Engineer: How does an antibody grip a surface that mixes acidic side chains with exposed hydrophobic ones? This site on Stefin-2-like, from Xenopus laevis, has a helix rich in carboxylates beside strands bearing methionine, valine and tyrosine. Burying those nonpolar groups is favorable, but pulling water off the acids is costly unless they find new partners.

The target sequence: MESSLLLGGFSEVQPAANEAEVLEICDKIRPEVEAKIGENFAEFQAIEYRMQVVAGMIYLIKVYTGNGEYLHIEVLSNLEGGGLELLKYERGKSRDDLLRP

The starting antibody Fv: VH: EVQLQESGPSLVKPSQTLSLTCSVTGDSVTSRYWSWIRKFPGNKLEYMGYINRYGDTYYHPSLKSRISITRDTSKNQYYLQLNSVTTEDTATYYCASASRSVWGAGTTVTVSS VL: DIVLTQSPATLSVTPGDSVSLSCRASQSVDMKLHWYQQKSHESPRLLIKYVLLKMSGIPSRFSGSGSGTDFTLSINSVETEDFGMYFCQQKYGGPYTFGGGTKLEIK

Co-folded model of the target and the binder:
């Protein structure tokens, strides 16, 4: 029955295009990502994502930063609407690298 | 506290353009994604589209040829334009935030000659 | 378009009853299924997003369940303030669509 439960598992990968909530999260977390990496990116476009229902939402997002470089970021979105926390990041990714928790 | 209020005409003639305004208070119109949603007679809801903080838009495919969502950052407002209306566009129109589900009270627009 | 079918169309209950409202999708919408309440003369109110996540301020008597194509909104011990329309919405595939609604009314 674990395979039918939404809690505790990440969704399938989905395109970020036209996903208002995901795009808004990506825009909002960008300054924190840039600060922690120590770099201002020319681009910061969410490409695809997976999400997990917790006491809030966890998003695992593939972000294009220009020059063929991608990030994988993990963002906690709190229940209280707009509270975001960057949980972790990985840089040096390619378009085809899989989003893994 | 974020509040949204729709304004515009309650009666529009067929073939004209429906223009509605959503006034945003308690937040900047550039801080979030903002949506338009309408409710037809008979309780059918339709998601019309959104505008993001950069002015980029997404539109329901069936409306794409007739709809425009824009904003004015100095007035803290965003707008709906729906061209070439017919009686089938008679509905209550709501503005709403995309991510926090804050809604305006709605404005009923009747399309009638 | 992804069609959401809500049943029953109307539920007539006495306060204190527990109810379940069904939403069935014409294809899988994964977990991107949301529930709204609309009381008479009010705007819609998001109750639950992503099947399970209750919005702030939503009473504990509301809960969601389901996955894929079959979803349920449950209300334990209906209170008089709960009467009104309930809609499901999918945001899995464009265009985003709503169900036809279930009217919860006093018996």
């Amino acid at each position: 029955m674990e395979s039918s439960l939404l809690l505790g598992g990440f969704s399938e990968v989905q395109p970020a295009a036209n996903e208002a909530e995901v795009l808004e999260i990506c825009d909002k977390i960008r300054p924190e990502v840039e600060a922690k990496i120590g770099e201002n990116f020319a681009e910061f476009q969410a490409i695809e994502y997976r999400m997990q229902v917790v006491a809030g939402m966890i998003y695992l997002i593939k972000v294009y930063t220009g020059n063929g470089e991608y990030l994988h970021i993990e963002v906690l979105s709190n229940l209280e609407g707009g509270g975001l926390e960057l949980l972790k990041y990985e840089r040096g990714k390619s378009r085809d690298d899989l989003l893994r928790p | 506290e974020v509040q949204l209020q729709e304004s515009g005409p309650s009666l529009v003639k067929p073939s004209q353009t429906l223009s509605l305004t959503c006034s945003v208070t308690g937040d900047s119109v550039t801080s979030r994604y903002w949506s338009w949603i309408r409710k037809f007679p008979g309780n059918k809801l339709e998601y019309m589209g959104y505008i993001n903080r950069y002015g980029d838009t997404y539109y329901h495919p069936s409306l794409k040829s007739r709809i425009s969502i824009t904003r004015d950052t100095s007035k803290n407002q965003y707008y709906l334009q729906l061209n070439s209306v017919t009686t089938e566009d008679t509905a209550t129109y709501y503005c709403a935030s995309a991510s926090r589900s804050v809604w305006g009270a709605g404005t009923t627009v009747t399309v009638s000659s | 378009d992804i069609v959401l079918t809500q049943s029953p169309a109307t539920l007539s209950v006495t306060p204190g009853d527990s109810v379940s409202l069904s939403c069935r999708a014409s294809q899988s919408v994964d977990m991107k299924l949301h529930w709204y309440q609309q009381k008479s003369h009010e705007s819609p109110r998001l109750l639950i997003k992503y099947v399970l996540l209750k919005m702030s301020g939503i009473p504990s008597r509301f809960s969601g369940s389901g996955s894929g194509t079959d979803f349920t909104l449950s209300i334990n011990s209906v209170e008089t303030e709960d009467f009104g329309m309930y809609f499901c919405q999918q945001k899995y595939g464009g265009p985003y669509t709503f169900g036809g609604g279930t009217k919860l009314e006093i018996k």

Analyst: All the structures and binding effects here are computed estimates, and none has been checked by experiment. H: and L: mark the heavy and light chains, each numbered sequentially, and residues without a prefix belong to the target. Each candidate is compared with the baseline, the best design up to that point.

Engineer: Take L: aspartate 30 to glutamate. In CDR-L1, the aspartate only grazes the target's Ser11, Glu12 and Gln14. What does a longer acid do?

Analyst: It ranks worse. The prediction settles on no reliable binding arrangement, so there are no new contacts to interpret. Extra reach might bring the charge nearer Glu12, but that is conjecture.

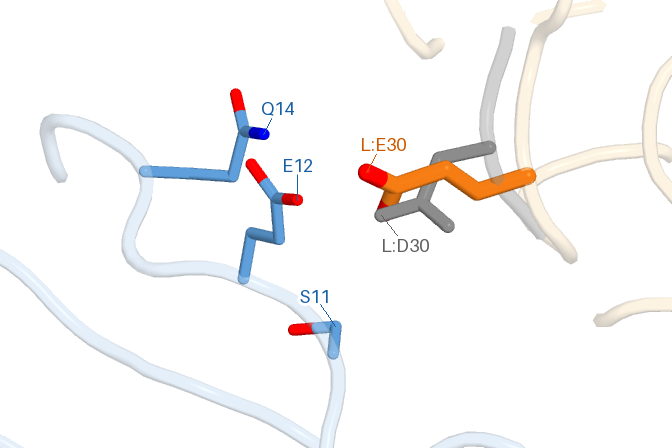
L: aspartate 30 to glutamate near Ser11, Glu12 and Gln14, with the old side chain gray, the new one orange and target residues blue. Here and below, any dashes link polar atoms that lie close in one sampled model; the discussion ignores those that don't recur across predictions.

Engineer: What about L: serine 56 to alanine? This CDR-L2 serine brushes Glu80.

Analyst: The swap is predicted to be neutral. Alanine makes no consistent target contact, while H:Tyr33 gains packing against Asp27. The hydroxyl seems to contribute little, and the baseline stands.

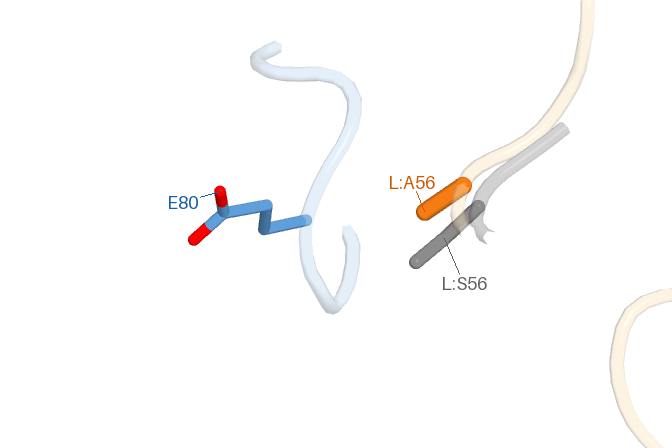
L: serine 56 to alanine, with target Glu80.

Engineer: In CDR-H2, H:Tyr58 rests against Asn18. How does H: tyrosine 58 to isoleucine fare?

Analyst: It ranks about the same and is not kept. Isoleucine still packs there, so the ring appears dispensable. H:Tyr50 loses its Asn18 contact, and H:Tyr33 gains a hydrogen bond to the Leu23 backbone.

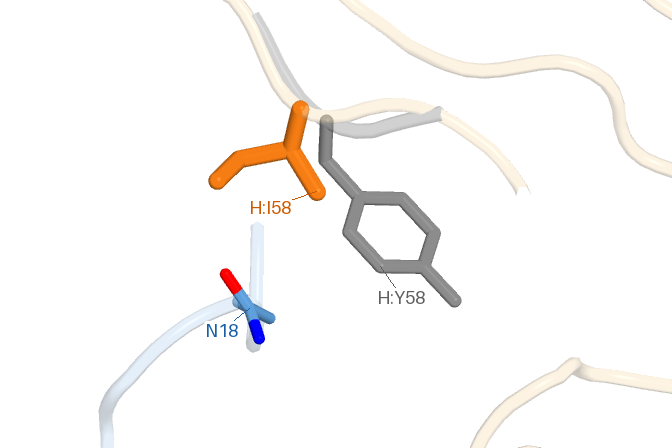
H: tyrosine 58 to isoleucine, with target Asn18.

Engineer: And L: tyrosine 96 to lysine? That CDR-L3 tyrosine hydrogen-bonds to the backbone of Asn18.

Analyst: It is predicted to be harmless, with no gain to carry forward. Lysine loses the bond and only skims Asn18. It forms no salt bridge with neighboring Glu19, which suggests that positive charge near an acid is not enough by itself.

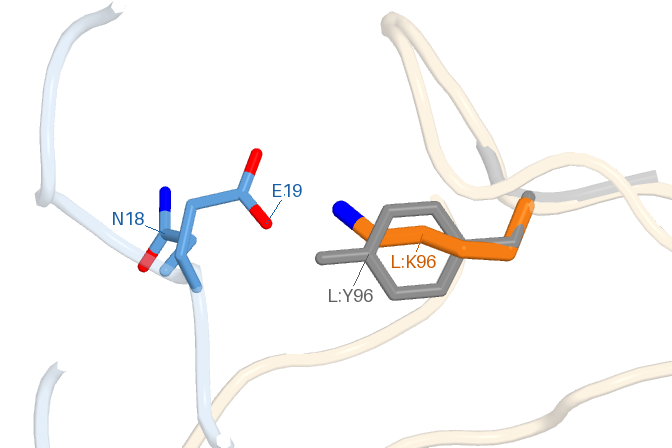
L: tyrosine 96 to lysine, with target Asn18 and Glu19.

Engineer: L:Lys32, in CDR-L1, forms a salt bridge with Glu19, hydrogen-bonds to Tyr49, and packs against Tyr49 and Met51. What happens with L: lysine 32 to phenylalanine?

Analyst: This candidate is expected to be a much stronger binder and becomes the baseline. The ring lies against Ser11, Gln14 and Tyr49. L:Met31 now meets Ser11, and L:Asp30 packs against Glu12 despite their like charges, while H:Tyr50 and H:Tyr58 lose their packing on Asn18. Covering this patch with a ring probably repays more than a salt bridge whose partners must shed water.

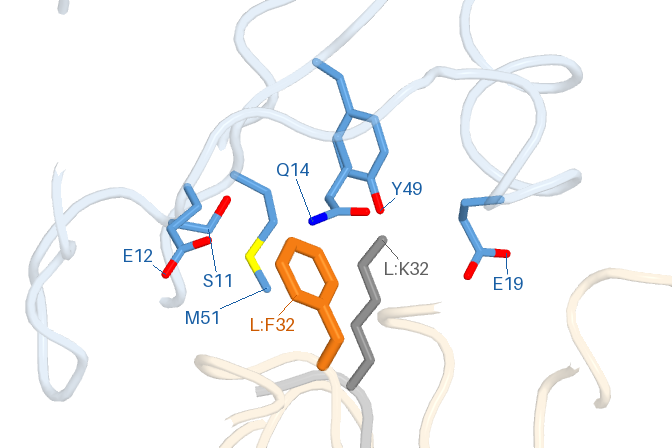
L: lysine 32 to phenylalanine, with target Ser11, Glu12, Gln14, Glu19, Tyr49 and Met51.

Engineer: Consider H: arginine 32 to tyrosine, H: serine 99 to histidine and L: leucine 52 to tyrosine together. The old contacts are all faint: the CDR-H1 arginine with Glu24, the CDR-H3 serine with Glu21 and Glu24, and the CDR-L2 leucine with Val53.

Analyst: The combination underperforms in silico and is dropped. H:Tyr32 packs against Ala20, Leu23 and Glu24, H:His99 against Ala20, and L:Tyr52 against Leu7 and Val53. But the antibody shifts. H:Tyr33 moves toward Asn18 and Glu19 and loses its backbone hydrogen bond to Glu24, and H:Arg100 loses a salt bridge with Glu21. That displacement may outweigh the added packing, though no single swap can be blamed.

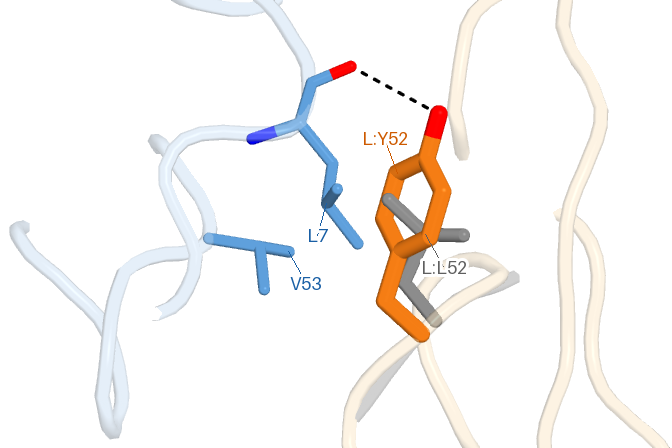
L: leucine 52 to tyrosine, with target Leu7 and Val53.

Engineer: Suppose the swap is H: arginine 32 to histidine alone, starting from that same faint contact with Glu24.

Analyst: It is predicted to be beneficial and enters the baseline. Histidine hydrogen-bonds to both Glu24 and Lys28. Its compact ring can donate and accept, which plausibly suits an acid and a base one helical turn apart. H:Tyr50 and H:Tyr58 regain Asn18, and H:Tyr33 packs against Asp27, although L:Tyr92 and L:Tyr96 lose hydrogen bonds to Asn18.

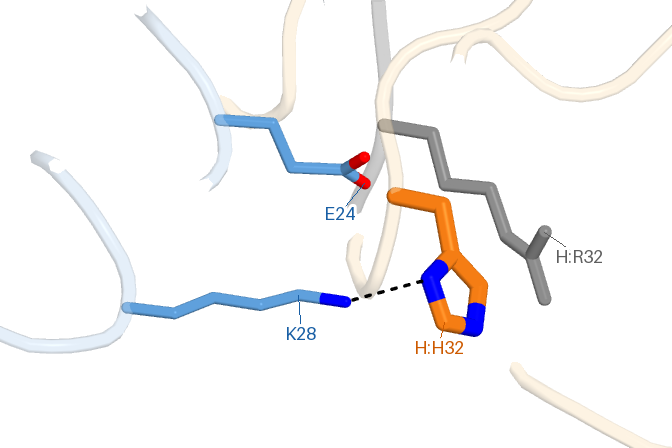
H: arginine 32 to histidine, with target Glu24 and Lys28.

Engineer: What of H: tyrosine 50 to tryptophan, H: tyrosine 54 to arginine and L: lysine 54 to leucine? In CDR-H2, H:Tyr50 packs against Asn18 and Ala20, and H:Tyr54 grazes Asp27. In CDR-L2, L:Lys54 just reaches Leu79.

Analyst: Together they outperform the baseline in silico, and all three are kept. Tryptophan retains the packing, extends it to Leu23 and hydrogen-bonds to the Asn18 backbone. Arginine forms a salt bridge with Asp27, while leucine stays at the fringe of Leu79. The broader ring and the charge pair are both plausible contributors, but their effects cannot be separated.

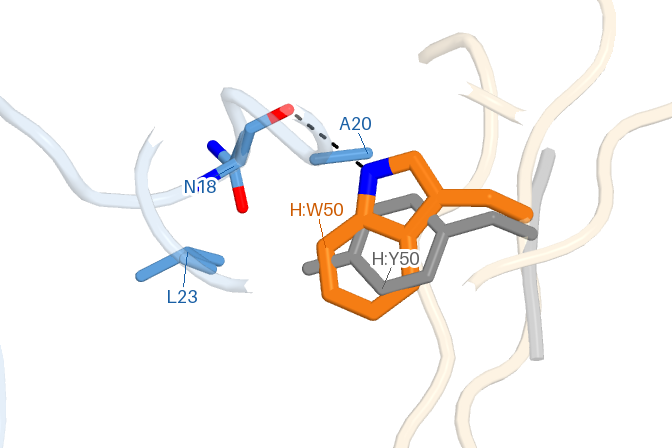
H: tyrosine 50 to tryptophan, with target Asn18, Ala20 and Leu23.

Engineer: Next door in CDR-H2, H:Arg53 has only slight contact with Asp27. Does H: arginine 53 to asparagine matter?

Analyst: The prediction is neutral, so arginine stays. Asparagine is just as peripheral, and the charge here apparently adds little.

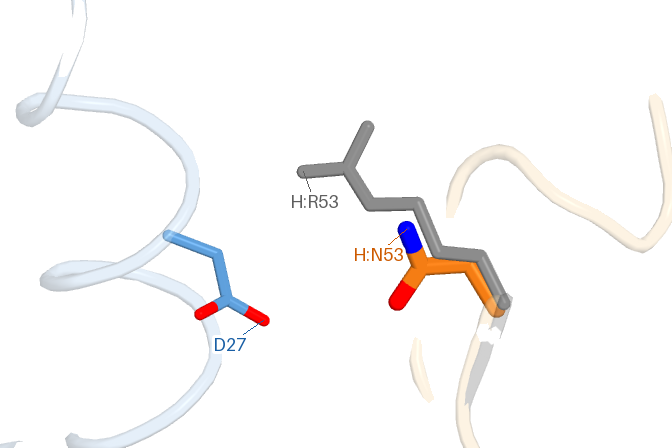
H: arginine 53 to asparagine, with target Asp27.

Engineer: How about H: tyrosine 58 to serine, where the ring packs against Asn18?

Analyst: This ranks level with the baseline and is not adopted. Serine hydrogen-bonds to Asn18, and L:Leu52 picks up Leu7. Given the isoleucine result, the position seems to accept either packing or a polar contact.

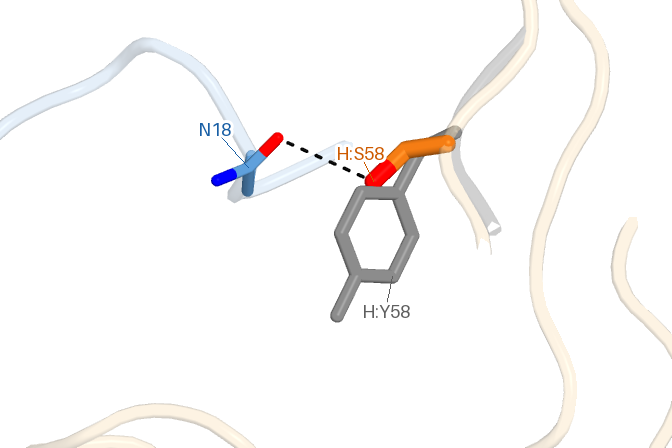
H: tyrosine 58 to serine, with target Asn18.

Engineer: Now take L: leucine 54 to tyrosine, L: serine 56 to tryptophan and L: tyrosine 92 to alanine. The leucine brushes Leu79, and the serine Leu79 and Glu80. L:Tyr92, in CDR-L3, hydrogen-bonds to Glu12 and packs against Gln14.

Analyst: That candidate is expected to be a much weaker binder and is discarded. Alanine loses the hydrogen bond and hardly reaches Gln14, and L:Asp30 comes away from Glu12. The new rings make only glancing contacts, L:Tyr54 with Leu79 and L:Trp56 with Glu80. Losing L:Tyr92 is a plausible cause, but the added bulk could also contribute.

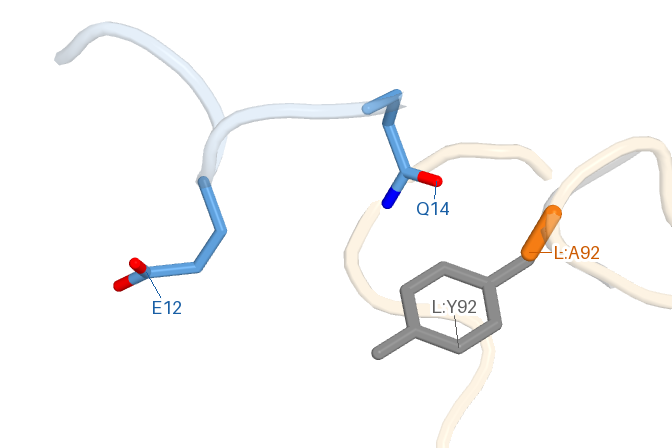
L: tyrosine 92 to alanine, with target Glu12 and Gln14.

Engineer: L:Tyr50, in CDR-L2, lies against Met51, Val53 and Met57 and hydrogen-bonds to Tyr59. What does L: tyrosine 50 to tryptophan do?

Analyst: It is predicted to be harmful, so tyrosine remains. Tryptophan packs against the same residues but lacks the bond to Tyr59. This spot appears to favor a ring tipped with a hydroxyl over a larger one.

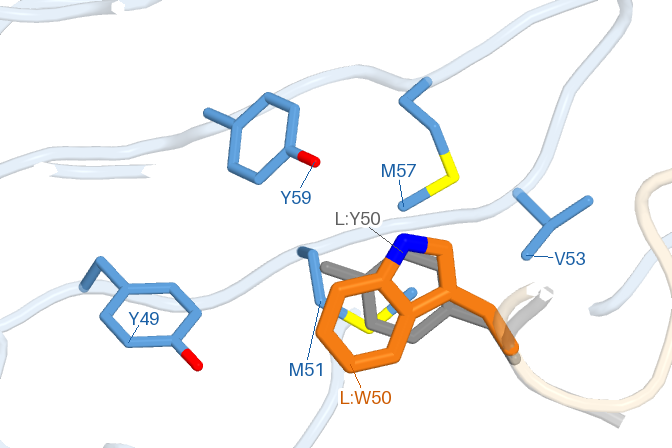
L: tyrosine 50 to tryptophan, with target Tyr49, Met51, Val53, Met57 and Tyr59.

Engineer: And H: tyrosine 33 to leucine? In CDR-H1, the tyrosine packs against Ala20, Leu23, Glu24 and Asp27, hydrogen-bonds to Asp27, and has a backbone hydrogen bond with Glu24.

Analyst: It ranks far worse and is set aside. Leucine retains only the packing against Ala20 and Glu24, and new contacts between L:Tyr96 and Asn18 do not compensate. Tyrosine likely suits the helix because it covers nonpolar surface while offering a hydroxyl to an acid.

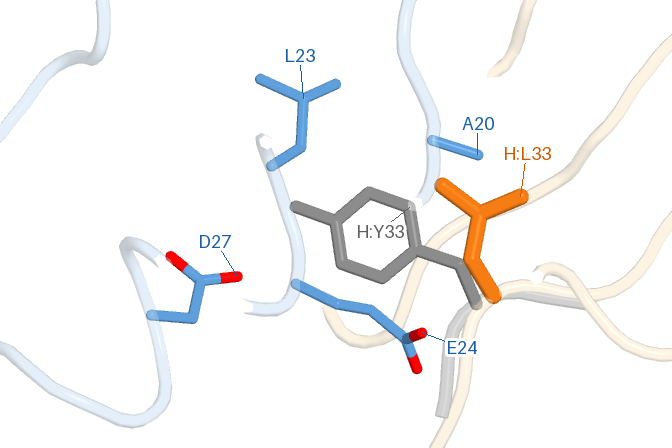
H: tyrosine 33 to leucine, with target Ala20, Leu23, Glu24 and Asp27.

Engineer: Another candidate combines H: arginine 100 to leucine, L: aspartate 30 to serine and L: leucine 53 to glutamine. The CDR-H3 arginine pairs with Glu21. The aspartate packs against Glu12 and hydrogen-bonds to its backbone, with their charges close. The CDR-L2 leucine contacts Val53, Gly56, Met57 and Leu79.

Analyst: The set is predicted to be deleterious and is not kept. H:Leu100 has no stable contact, and L:Ser30 keeps only the packing. L:Gln53 retains its neighbors and adds a hydrogen bond to the Gly56 backbone. L:Tyr92 gains a backbone bond with Gln14, but L:Tyr50 loses Val53 and Tyr59. The lost polar pairings may outweigh any relief from repulsion, though no swap is isolated.

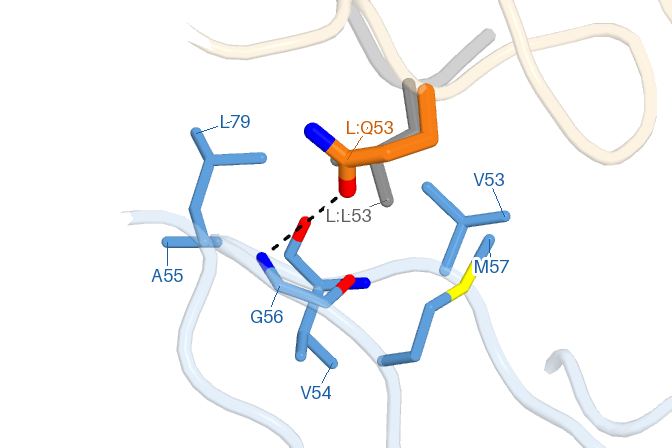
L: leucine 53 to glutamine, with target Val53, Gly56, Met57 and Leu79.

Engineer: What about H: arginine 53 to leucine, at the edge of Asp27?

Analyst: It is predicted to be harmless, and the baseline holds. Leucine also just grazes Asp27. Charged, polar and nonpolar side chains all fare alike, probably because none engages the target much.

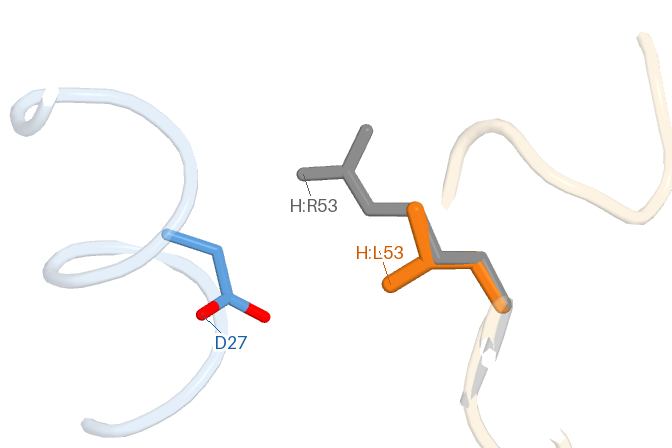
H: arginine 53 to leucine, with target Asp27.

Engineer: L:Leu54 has only its light contact with Leu79. How does L: leucine 54 to phenylalanine compare?

Analyst: It underperforms in silico and is dropped. The ring finds no lasting target contact, and H:Tyr33 loses its backbone bond with Glu24. Local contacts do not explain this well, so the effect may be indirect.

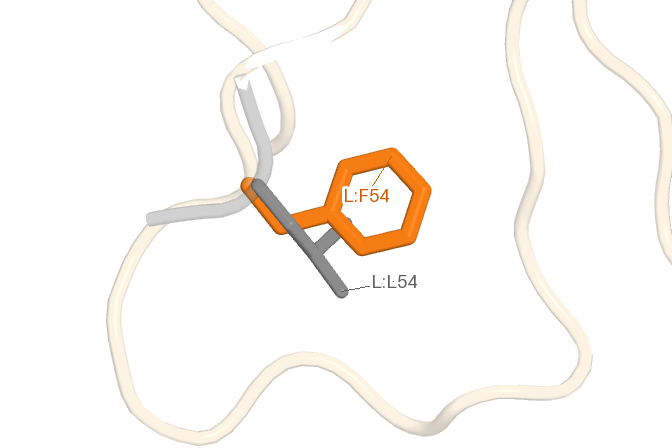
L: leucine 54 to phenylalanine, with no target residue close enough to draw.

Engineer: And L: leucine 54 to isoleucine, from the same marginal contact with Leu79?

Analyst: It ranks about the same, so leucine stays. Isoleucine brushes Leu79 too, and L:Leu52 gains Leu7. An aliphatic side chain of this size seems to be tolerated more readily than a ring.

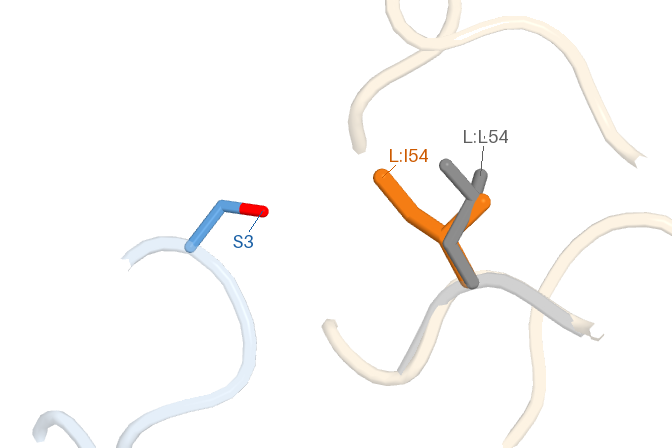
L: leucine 54 to isoleucine, with target Ser3.

Engineer: Which design comes out on top?

Analyst: The one carrying L:Phe32, H:His32, H:Trp50, H:Arg54 and L:Leu54. It is expected to be a much stronger binder than the start, and its interface is predicted with confidence.

Its sequence: VH: EVQLQESGPSLVKPSQTLSLTCSVTGDSVTSHYWSWIRKFPGNKLEYMGWINRRGDTYYHPSLKSRISITRDTSKNQYYLQLNSVTTEDTATYYCASASRSVWGAGTTVTVSS VL: DIVLTQSPATLSVTPGDSVSLSCRASQSVDMFLHWYQQKSHESPRLLIKYVLLLMSGIPSRFSGSGSGTDFTLSINSVETEDFGMYFCQQKYGGPYTFGGGTKLEIK

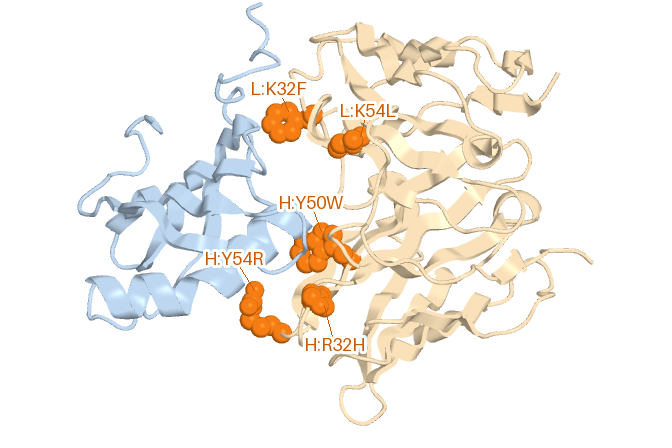
The whole final complex, with the target pale blue, the binder pale orange and side chains that differ from the start as orange spheres.

Engineer: What does this target want from a binder?

Analyst: Along the helix, the predictions favor rings that also hydrogen-bond: H:Tyr33 across Ala20 to Asp27, and H:His32 between Glu24 and Lys28. H:Trp50 over Asn18, Ala20 and Leu23, and H:Arg54 opposite Asp27, are supported only as part of a group. On the strands, they favor nonpolar L:Phe32 against Tyr49 and Met51, and L:Tyr50 covering Met51, Val53 and Met57 while bonding to Tyr59.

The best model also pairs H:Arg100, L:Lys49 and L:Lys91 with Glu21, L:Tyr92 with Glu12, and L:Leu53 with the patch around Met57 and Leu79, though none is varied alone. H:Arg53 and H:Tyr58 appear tolerant of change. The predictions argue against replacing H:Tyr33 with leucine or L:Tyr50 with tryptophan, lengthening L:Asp30, putting a ring at L:Leu54, or adding bulk that displaces the helix contacts.